Client: The target is a response regulator receiver domain protein from Prevotellaceae.
Target sequence: MKRNGGKLLFYTNTVDFRLVQIRDICVFLYDHEARVWTVIAAGCDRPLRLKRNVTKETLLKIDDSFVQVSQKHIININYLLEVRDNVCRFYPPFDKIDNVTVGRFFRRKLISRYNSL
Starting nanobody, numbered sequentially along the chain: QVQLQESGGGLEQAGDSLRLSCAASGLTYDILWDGWFRQAPGKEREFVAYINADGDSTYYTNSVKGRFTISRDNAKNTVYLQMNSLKPEDTAVYYCARLDPPRRGGLFQPTLYWGQGTQVTVSS

Predicted complex (target, then binder):
């Protein structure tokens, strides 16, 4: 059995934090109203807000499985089931996520992670 | 090829407890998660519980939080669902599932495995 390491520390206030395994993360979403990234991960009852100084560049460097699919969405390709009508569909437990779209300029990079048949 | 086999289903009364087991066999390369789903008659299969490969992260649908506990014993390649304070609405066929990440050198798709299901019936 192969174990991938790495937990991320997410502050939930100025001093409290939560540890989340990188492999439990499905998607990062940019919240334009709050001007921060949020993360959806297994083991978290609701999305976690990140600090405002966290950039997409920081997120993309965390793990090779993280791929930007739009200006405001970074996905973990390990959970991607399909893209239908430019909407990402994910394996359970993330199968209710339906608001993650693939932007026109990001589609080629996403496709390049796969062998086409 | 991974094969999943559930066991432990049965008939219980409301308020009772029941423990389901999911034994995995076959060649295991890597694991993203194991989980439990259930399907009541006439309804779609619904998510119940998730556990990651190391067993240190779990997640539950709201209707079972505080009553159900998912766990794993990696030495036995077995995942469990401890179901306490059973309610009639927990009546369903329970399925275990496993998601494996894409294998190097293959088609770059995760693989989802399902067990055959075990019936749990809870009477008033």
The structures here, and any increase, decrease or neutral effect, are computational estimates, not measurements. The first design puts two mutations into the starting nanobody: I31W in CDR1 and P110F in CDR3. What is their effect on affinity?

Consultant: Predicted affinity decreases, by a large margin. In the template, Ile31 makes only slight contact with the target's Arg23, while Pro110 rests against the target's Tyr91. The variant cannot be placed reliably on the target, so there are no new contacts to read. Both replacements are much bulkier, and a poor fit is a reasonable inference, but the pair doesn't show which one is at fault. The starting sequence remains the template.

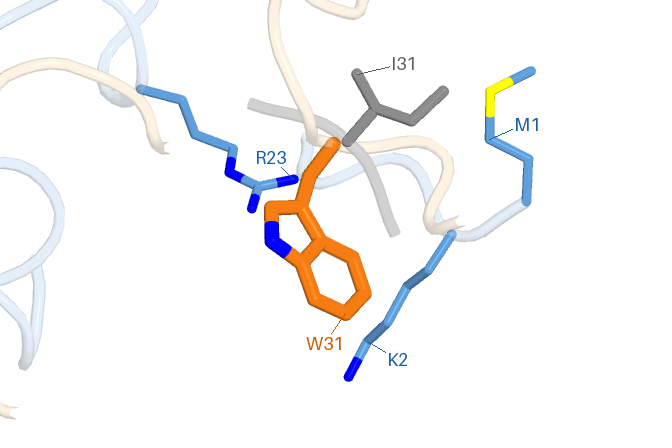
I31W in close-up, laid onto the earlier design's pose, with the old side chain gray, the new one orange and the target's Met1, Lys2 and Arg23 blue. These views use one predicted model apiece and draw its polar contacts as dashes; some don't hold up in repeat predictions, and the text doesn't count them.

Client: The next design changes one CDR3 residue, F108V. Does it weaken the interaction?

Consultant: No, the predicted interaction is essentially unaffected. Phe108 lies against the target's Tyr114 and Asn115, and the smaller Val108 holds no steady contact there. Meanwhile the binder's Pro110 picks up a contact with the target's Asn78, which may offset the loss. The template doesn't change.

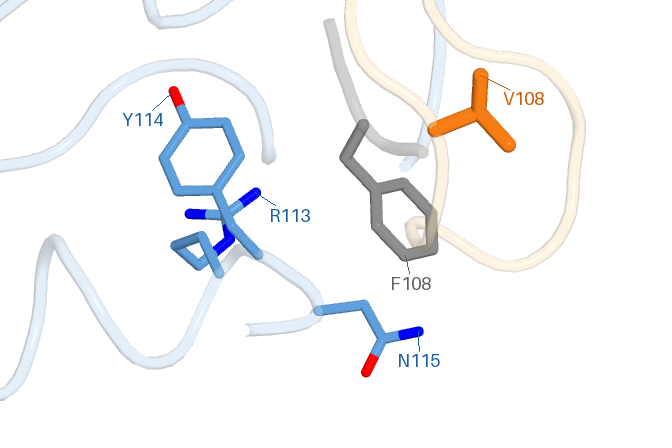
F108V in close-up, with the target's Arg113, Tyr114 and Asn115.

Client: Now F108V returns, joined by Y59W at the edge of CDR2. Gain, loss or neutral?

Consultant: A predicted gain. Tyr59 touches only the target's Gly43. Trp59 spreads over Ala42, Gly43, Pro93 and Phe94 and adds a hydrogen bond to Asp45. Val108 again has no steady contact. Because F108V alone is predicted neutral, the improvement points to Y59W, probably through the larger aromatic surface. Both mutations enter the template.

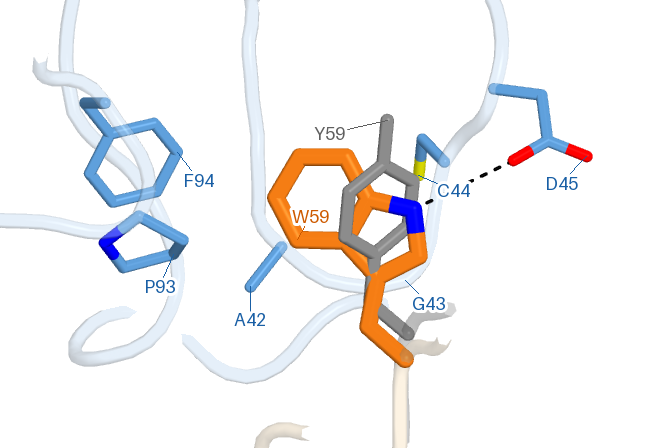
Y59W in close-up, with the target's Ala42, Gly43, Cys44, Asp45, Pro93 and Phe94.

Client: On that template, D56T swaps an acidic CDR2 residue for a small polar one. Is it an upgrade?

Consultant: No, the predictions make it more of a sidegrade. Asp56 forms a salt bridge with the target's Lys7 and a hydrogen bond to Gln21. Thr56 gives up the first and keeps the second, and the binder's Leu32 gains a contact with the target's Tyr79. The salt bridge apparently contributes little overall. D56T is not carried forward.

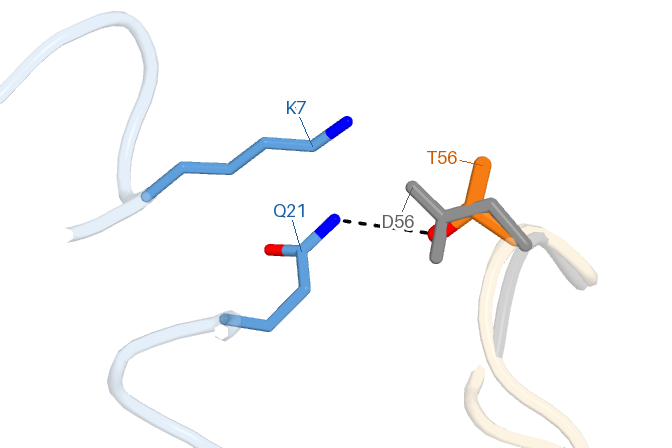
D56T in close-up, with the target's Lys7 and Gln21.

Client: Two leucines become aromatic in the next design: L32F in CDR1 and L107Y in CDR3. How does affinity respond?

Consultant: Predicted affinity decreases. Leu32 sits against the target's Arg23 and Asn78, and Phe32 keeps both contacts. Leu107 has no steady partner, whereas Tyr107 reaches the target's Arg113. The binder's Trp33 also gains contact with Tyr79. Nothing in this list explains the decline, and the two mutations can't be separated. The template stays put.

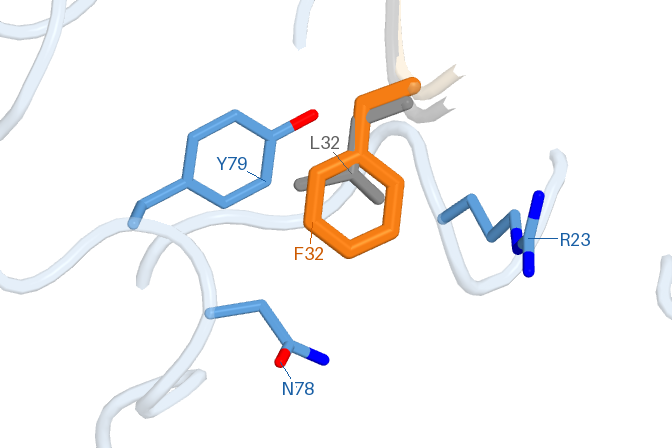
L32F in close-up, with the target's Arg23, Asn78 and Tyr79.

Client: The following design combines W33Y in CDR1 with a second appearance of D56T. Does it weaken the interaction?

Consultant: No, the interaction is predicted to tighten. Trp33 lies on the target's Pro92 and Pro93 and hydrogen-bonds to the backbone of Pro92. Tyr33 keeps all of that and adds contact with Tyr79. Thr56 again trades the Lys7 salt bridge for nothing new while holding Gln21. Nearby, the binder's Leu32 and Tyr50 both engage Tyr79, the latter by a hydrogen bond. D56T alone is predicted neutral, so the gain points to W33Y; a smaller aromatic that is still polar at its tip seems to suit this spot. Both mutations join the template.

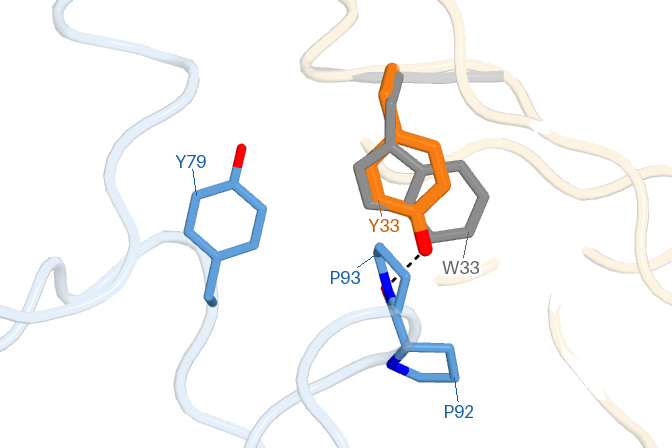
W33Y in close-up, with the target's Tyr79, Pro92 and Pro93.

Client: What about Y33F, which removes that new tyrosine's hydroxyl, together with P110N in CDR3? Gain, loss or neutral?

Consultant: A predicted loss. Phe33 still touches the target's Tyr79 and Pro93 but loses Pro92, including the hydrogen bond to its backbone. Pro110 starts with contacts to Asn78 and Tyr91 and a hydrogen bond from its own backbone to Tyr91. Asn110 keeps only the Tyr91 contact and hydrogen-bonds to the backbone of Asn78. The binder's Leu107 and Val108 gain contacts with Arg113 and Ile77, and Val108 also pairs with Arg113 backbone to backbone. The lost hydrogen bond at position 33 may matter, but this pair cannot settle it. The template is unchanged.

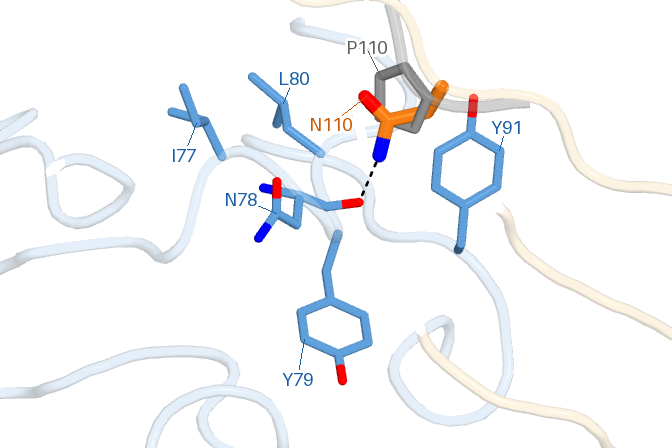
P110N in close-up, with the target's Ile77, Asn78, Tyr79, Leu80 and Tyr91.

Client: Next come L32R in CDR1 and L99M in CDR3. Is the pair an upgrade?

Consultant: No, it is predicted to be a severe downgrade. Leu32 touches the target's Arg23, Asn78 and Tyr79; Leu99 sits against Tyr79 and Tyr91. The modelling finds no dependable placement for the variant, so its contacts can't be described. Arg32 would bring positive charge towards the target's Arg23, a plausible source of repulsion, though L99M may contribute too. Neither mutation is kept.

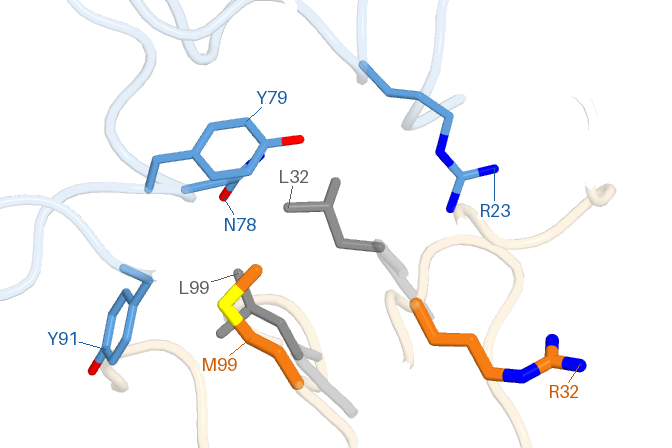
L99M and L32R in close-up, with the target's Arg23, Asn78, Tyr79 and Tyr91.

Client: Two neighbours in CDR1 change next, I31L and L32Y. What happens to affinity?

Consultant: Predicted affinity decreases greatly, even though the contacts look richer. Leu31 forms a backbone hydrogen bond to the target's Arg23, where Ile31 has only slight contact. Tyr32 keeps Leu32's contacts with Arg23, Asn78 and Tyr79 and adds hydrogen bonds to Asn76 and Asn78. The contacts do not account for this result, and the mutations are not separated. The template holds.

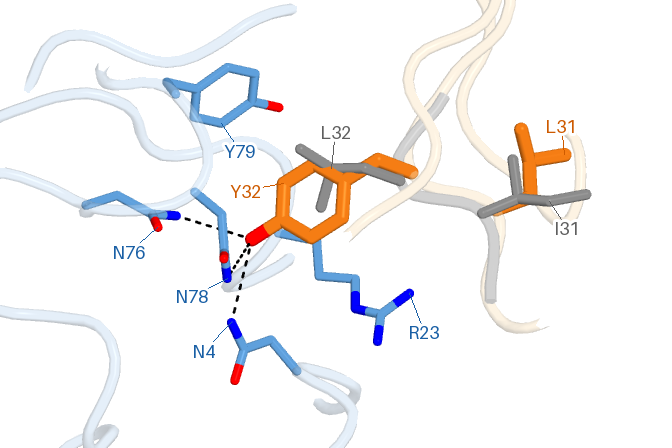
L32Y and I31L in close-up, with the target's Asn4, Arg23, Asn76, Asn78 and Tyr79.

Client: In CDR3, P102K exchanges a rigid nonpolar residue for a long, positively charged one. Does that weaken the interaction?

Consultant: No, the interaction is predicted to tighten. Pro102 touches the target's Asn78, and Lys102 has no steady contact of its own. The changes appear next door: the binder's Arg103 forms a salt bridge with the target's Asp64 and a hydrogen bond to Ser65. Ile31 gains a backbone hydrogen bond to Arg23, while Pro110 loses its contact with Tyr91. The benefit is therefore probably indirect, with Arg103's charge pairing the likeliest contributor. P102K enters the template.

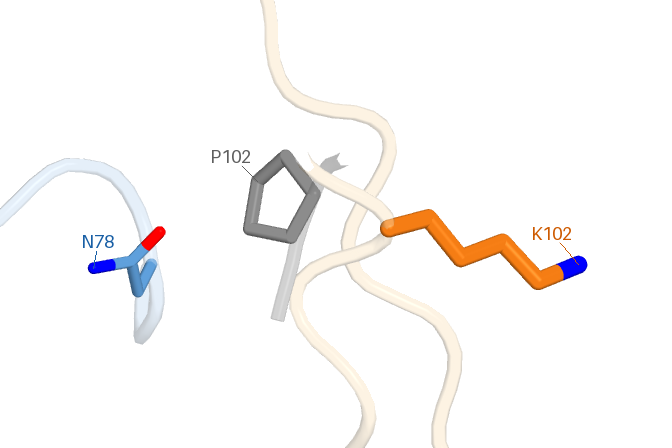
P102K in close-up, with the target's Asn78.

Client: G106W places a large aromatic residue where CDR3 has a glycine. Gain, loss or neutral?

Consultant: Neutral, according to the predictions. Gly106 makes a backbone hydrogen bond to the target's Arg113; Trp106 retains it and lays its side chain against the same residue. The binder's Leu107 and Pro110 gain contacts with Tyr114 and Tyr91, but Val108 loses its backbone pairing with Asn115. These shifts may roughly cancel. The template keeps Gly106.

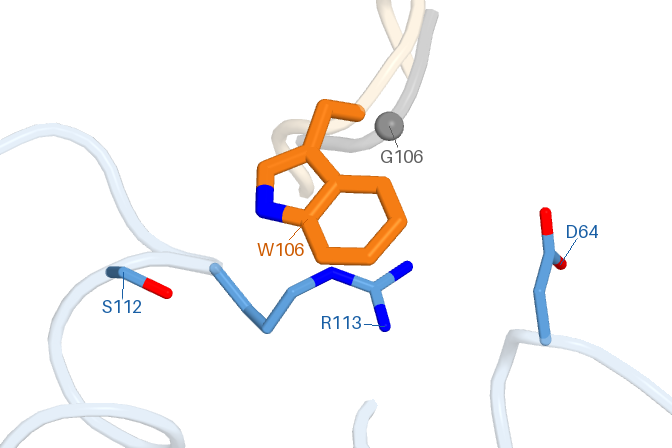
G106W in close-up, with the target's Asp64, Ser112 and Arg113.

Client: The next design pairs I31R in CDR1 with P101F in CDR3. Is it an upgrade?

Consultant: No, a predicted downgrade. Arg31 preserves Ile31's backbone hydrogen bond to the target's Arg23. Pro101 touches Asn78, and Phe101 extends that contact to Arg23. The binder's Asn52 and Asp54 gain hydrogen bonds to Asp24 and Gln21, and Leu107 reaches Tyr114. Against that, Val108 loses its backbone pairing with Asn115, and Pro110 loses both its Asn78 contact and its backbone hydrogen bond to Tyr91. Like charges at Arg31 and the target's Arg23 could add a cost, but the pair leaves the cause open. Neither mutation is carried forward.

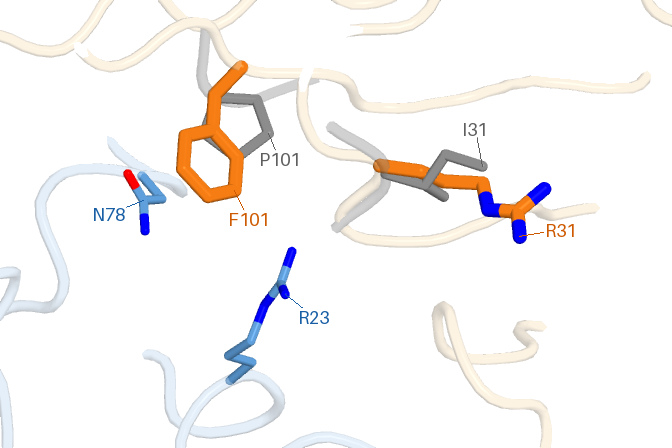
P101F and I31R in close-up, with the target's Arg23 and Asn78.

Client: Histidine goes in twice next: S57H in CDR2 and P110H in CDR3. What is the effect on affinity?

Consultant: Predicted affinity decreases sharply. Ser57 hydrogen-bonds to the target's Asp24; His57 instead lies against Ala42 and Gly43. Pro110 contacts Asn78 and Tyr114 and makes a backbone hydrogen bond to Tyr91, whereas His110 only touches Tyr91. Elsewhere the binder loses Asp30's salt bridge and Ile31's backbone hydrogen bond, both to Arg23, and Tyr50's hydrogen bond to Asp24. New contacts from Phe47 to Pro92, Asp54 to Gln21 and Leu107 to Tyr114 don't appear to compensate. The larger histidines may disturb the fit, but their shares are unknown. The template is retained.

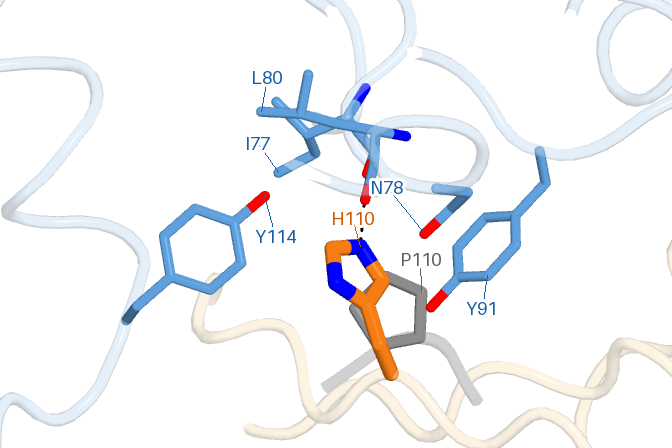
P110H in close-up, with the target's Ile77, Asn78, Leu80, Tyr91 and Tyr114.

Client: P110N now comes back by itself. Does it weaken the interaction?

Consultant: Yes, it is predicted to weaken it. Asn110 keeps the backbone hydrogen bond to the target's Tyr91 and the contact with Asn78, touches Tyr91, and adds hydrogen bonds to the backbones of Ile77 and Asn78. It loses Tyr114, although the binder's Leu107 now reaches that residue. Arg103 exchanges its hydrogen bond to Ser65 for one to Asn78, and Val108 loses its backbone pairing with Asn115. The extra polar contacts evidently don't repay replacing the nonpolar proline. P110N may thus account for some of the loss seen when it is paired with Y33F. Pro110 stays in the template.

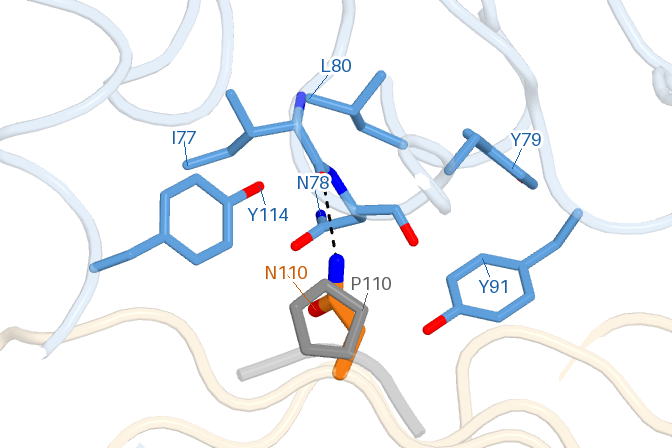
P110N in close-up, with the target's Ile77, Asn78, Tyr79, Leu80, Tyr91 and Tyr114.

Client: Back in CDR1, I31E adds a negative charge and L32I makes a subtle change of shape. Gain, loss or neutral?

Consultant: A large predicted loss. Glu31 has only slight contact with the target's Arg23 and gives up Ile31's backbone hydrogen bond to it. Ile32 has no steady contact, where Leu32 meets Arg23, Asn78 and Tyr79. Val108's backbone pairing with Asn115 goes as well. Opposite charge near Arg23 evidently isn't enough to rescue the pair, and the blame can't be divided. The template is unaltered.

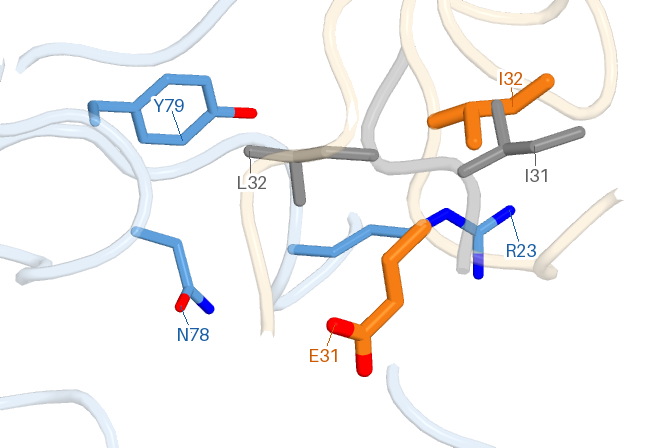
L32I and I31E in close-up, with the target's Arg23, Asn78 and Tyr79.

Client: L32G removes the side chain at position 32 and changes nothing else. Is it an upgrade?

Consultant: No, a large downgrade by prediction. Leu32's contacts with the target's Arg23, Asn78 and Tyr79 all vanish. So do Asp30's salt bridge and Ile31's backbone hydrogen bond to Arg23, along with Trp59's contact with Phe94. Leu107 and Pro110 gain Tyr114 and Tyr91, too little to make up for it. With only one mutation here, the inference is firmer: the interface depends on a side chain of some size at position 32. Leu32 remains.

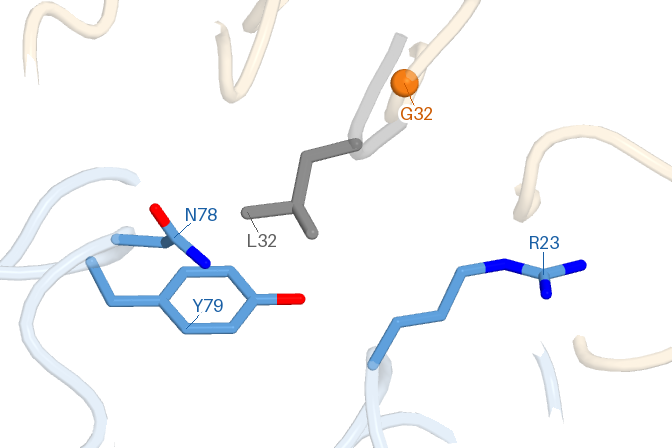
L32G in close-up, with the target's Arg23, Asn78 and Tyr79.

Client: Then N52Q in CDR2 goes together with L99K in CDR3. How does affinity fare?

Consultant: Predicted affinity decreases by a wide margin. Asn52 grazes the target's Gln21 and Asp24, while Leu99 rests on Tyr79 and Tyr91. No trustworthy position emerges for the variant, so its new contacts are unknown. A charged lysine replacing a nonpolar residue between two tyrosines is the likelier problem, though N52Q is not cleared. Both mutations are dropped.

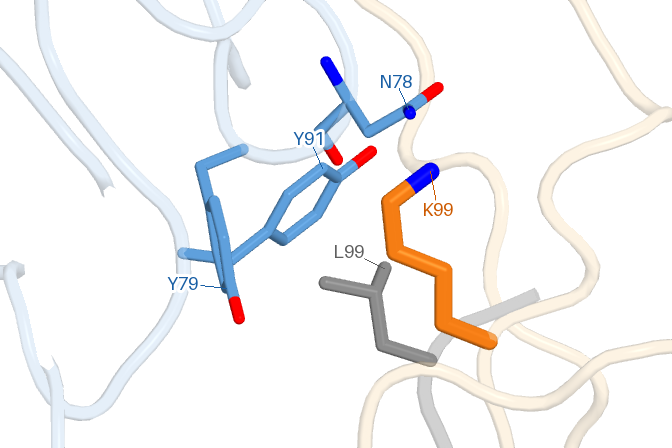
L99K in close-up, with the target's Asn78, Tyr79 and Tyr91.

Client: L99R tests a positive charge at position 99 alone. Does it weaken the interaction?

Consultant: Yes, the predicted interaction weakens greatly. Leu99's contacts with the target's Tyr79 and Tyr91 have no readable replacement, because the model can't settle the variant on the target. Here the single mutation is responsible, and the likely reason is a bulky charge in a nonpolar, aromatic setting. The template keeps Leu99.

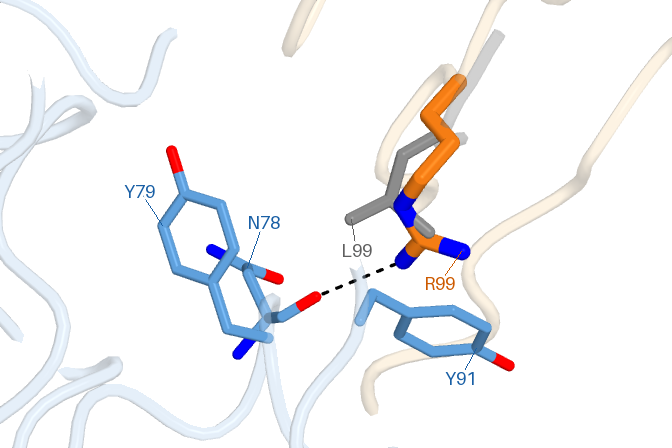
L99R in close-up, with the target's Asn78, Tyr79 and Tyr91.

Client: Which design stands as the best?

Consultant: The template set by P102K. It carries W33Y, D56T, Y59W, P102K and F108V, and is predicted to bind far better than the starting nanobody.
Best design: QVQLQESGGGLEQAGDSLRLSCAASGLTYDILYDGWFRQAPGKEREFVAYINADGTSTWYTNSVKGRFTISRDNAKNTVYLQMNSLKPEDTAVYYCARLDPKRRGGLVQPTLYWGQGTQVTVSS

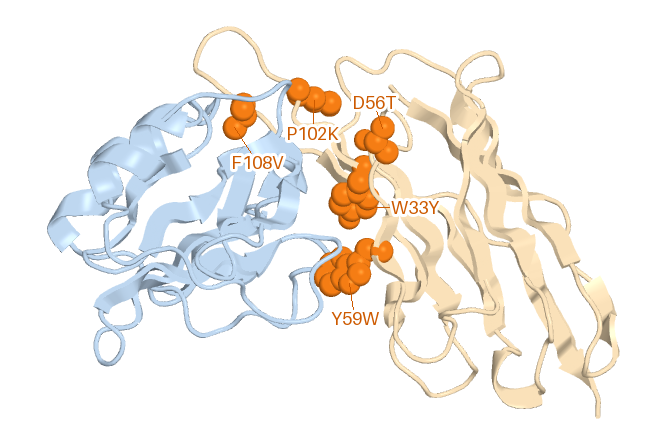
The whole final complex, target pale blue and binder pale orange, with the side chains that differ from the start as orange spheres.

Client: So what does this target want from a binder?

Consultant: The predictions favor a nonpolar core flanked by aromatic and polar contacts. Keep leucine at 99, against the target's Tyr79 and Tyr91: arginine alone is very costly, and lysine and methionine appear only in failing pairs. Keep leucine at 32 too. Glycine alone fails badly, and every other replacement sits in a losing pair, even where the contacts survive.

Keep proline at 110. Asparagine alone is worse, and phenylalanine and histidine fare badly in pairs. At 59, favor tryptophan, which covers the target from Ala42 to Phe94. At 33, favor tyrosine over tryptophan; phenylalanine is doubtful, since it is tried only beside P110N.

Lysine at 102 helps, perhaps by letting Arg103 pair with the target's Asp64. Positions 56, 106 and 108 look tolerant: each has a neutral single mutation. Be cautious at 31 and 57, where every change tried belongs to a losing pair.

Above all, avoid positive charge at 99 and an empty space at 32, and don't count contacts as proof: several designs gain hydrogen bonds and are still predicted to bind worse.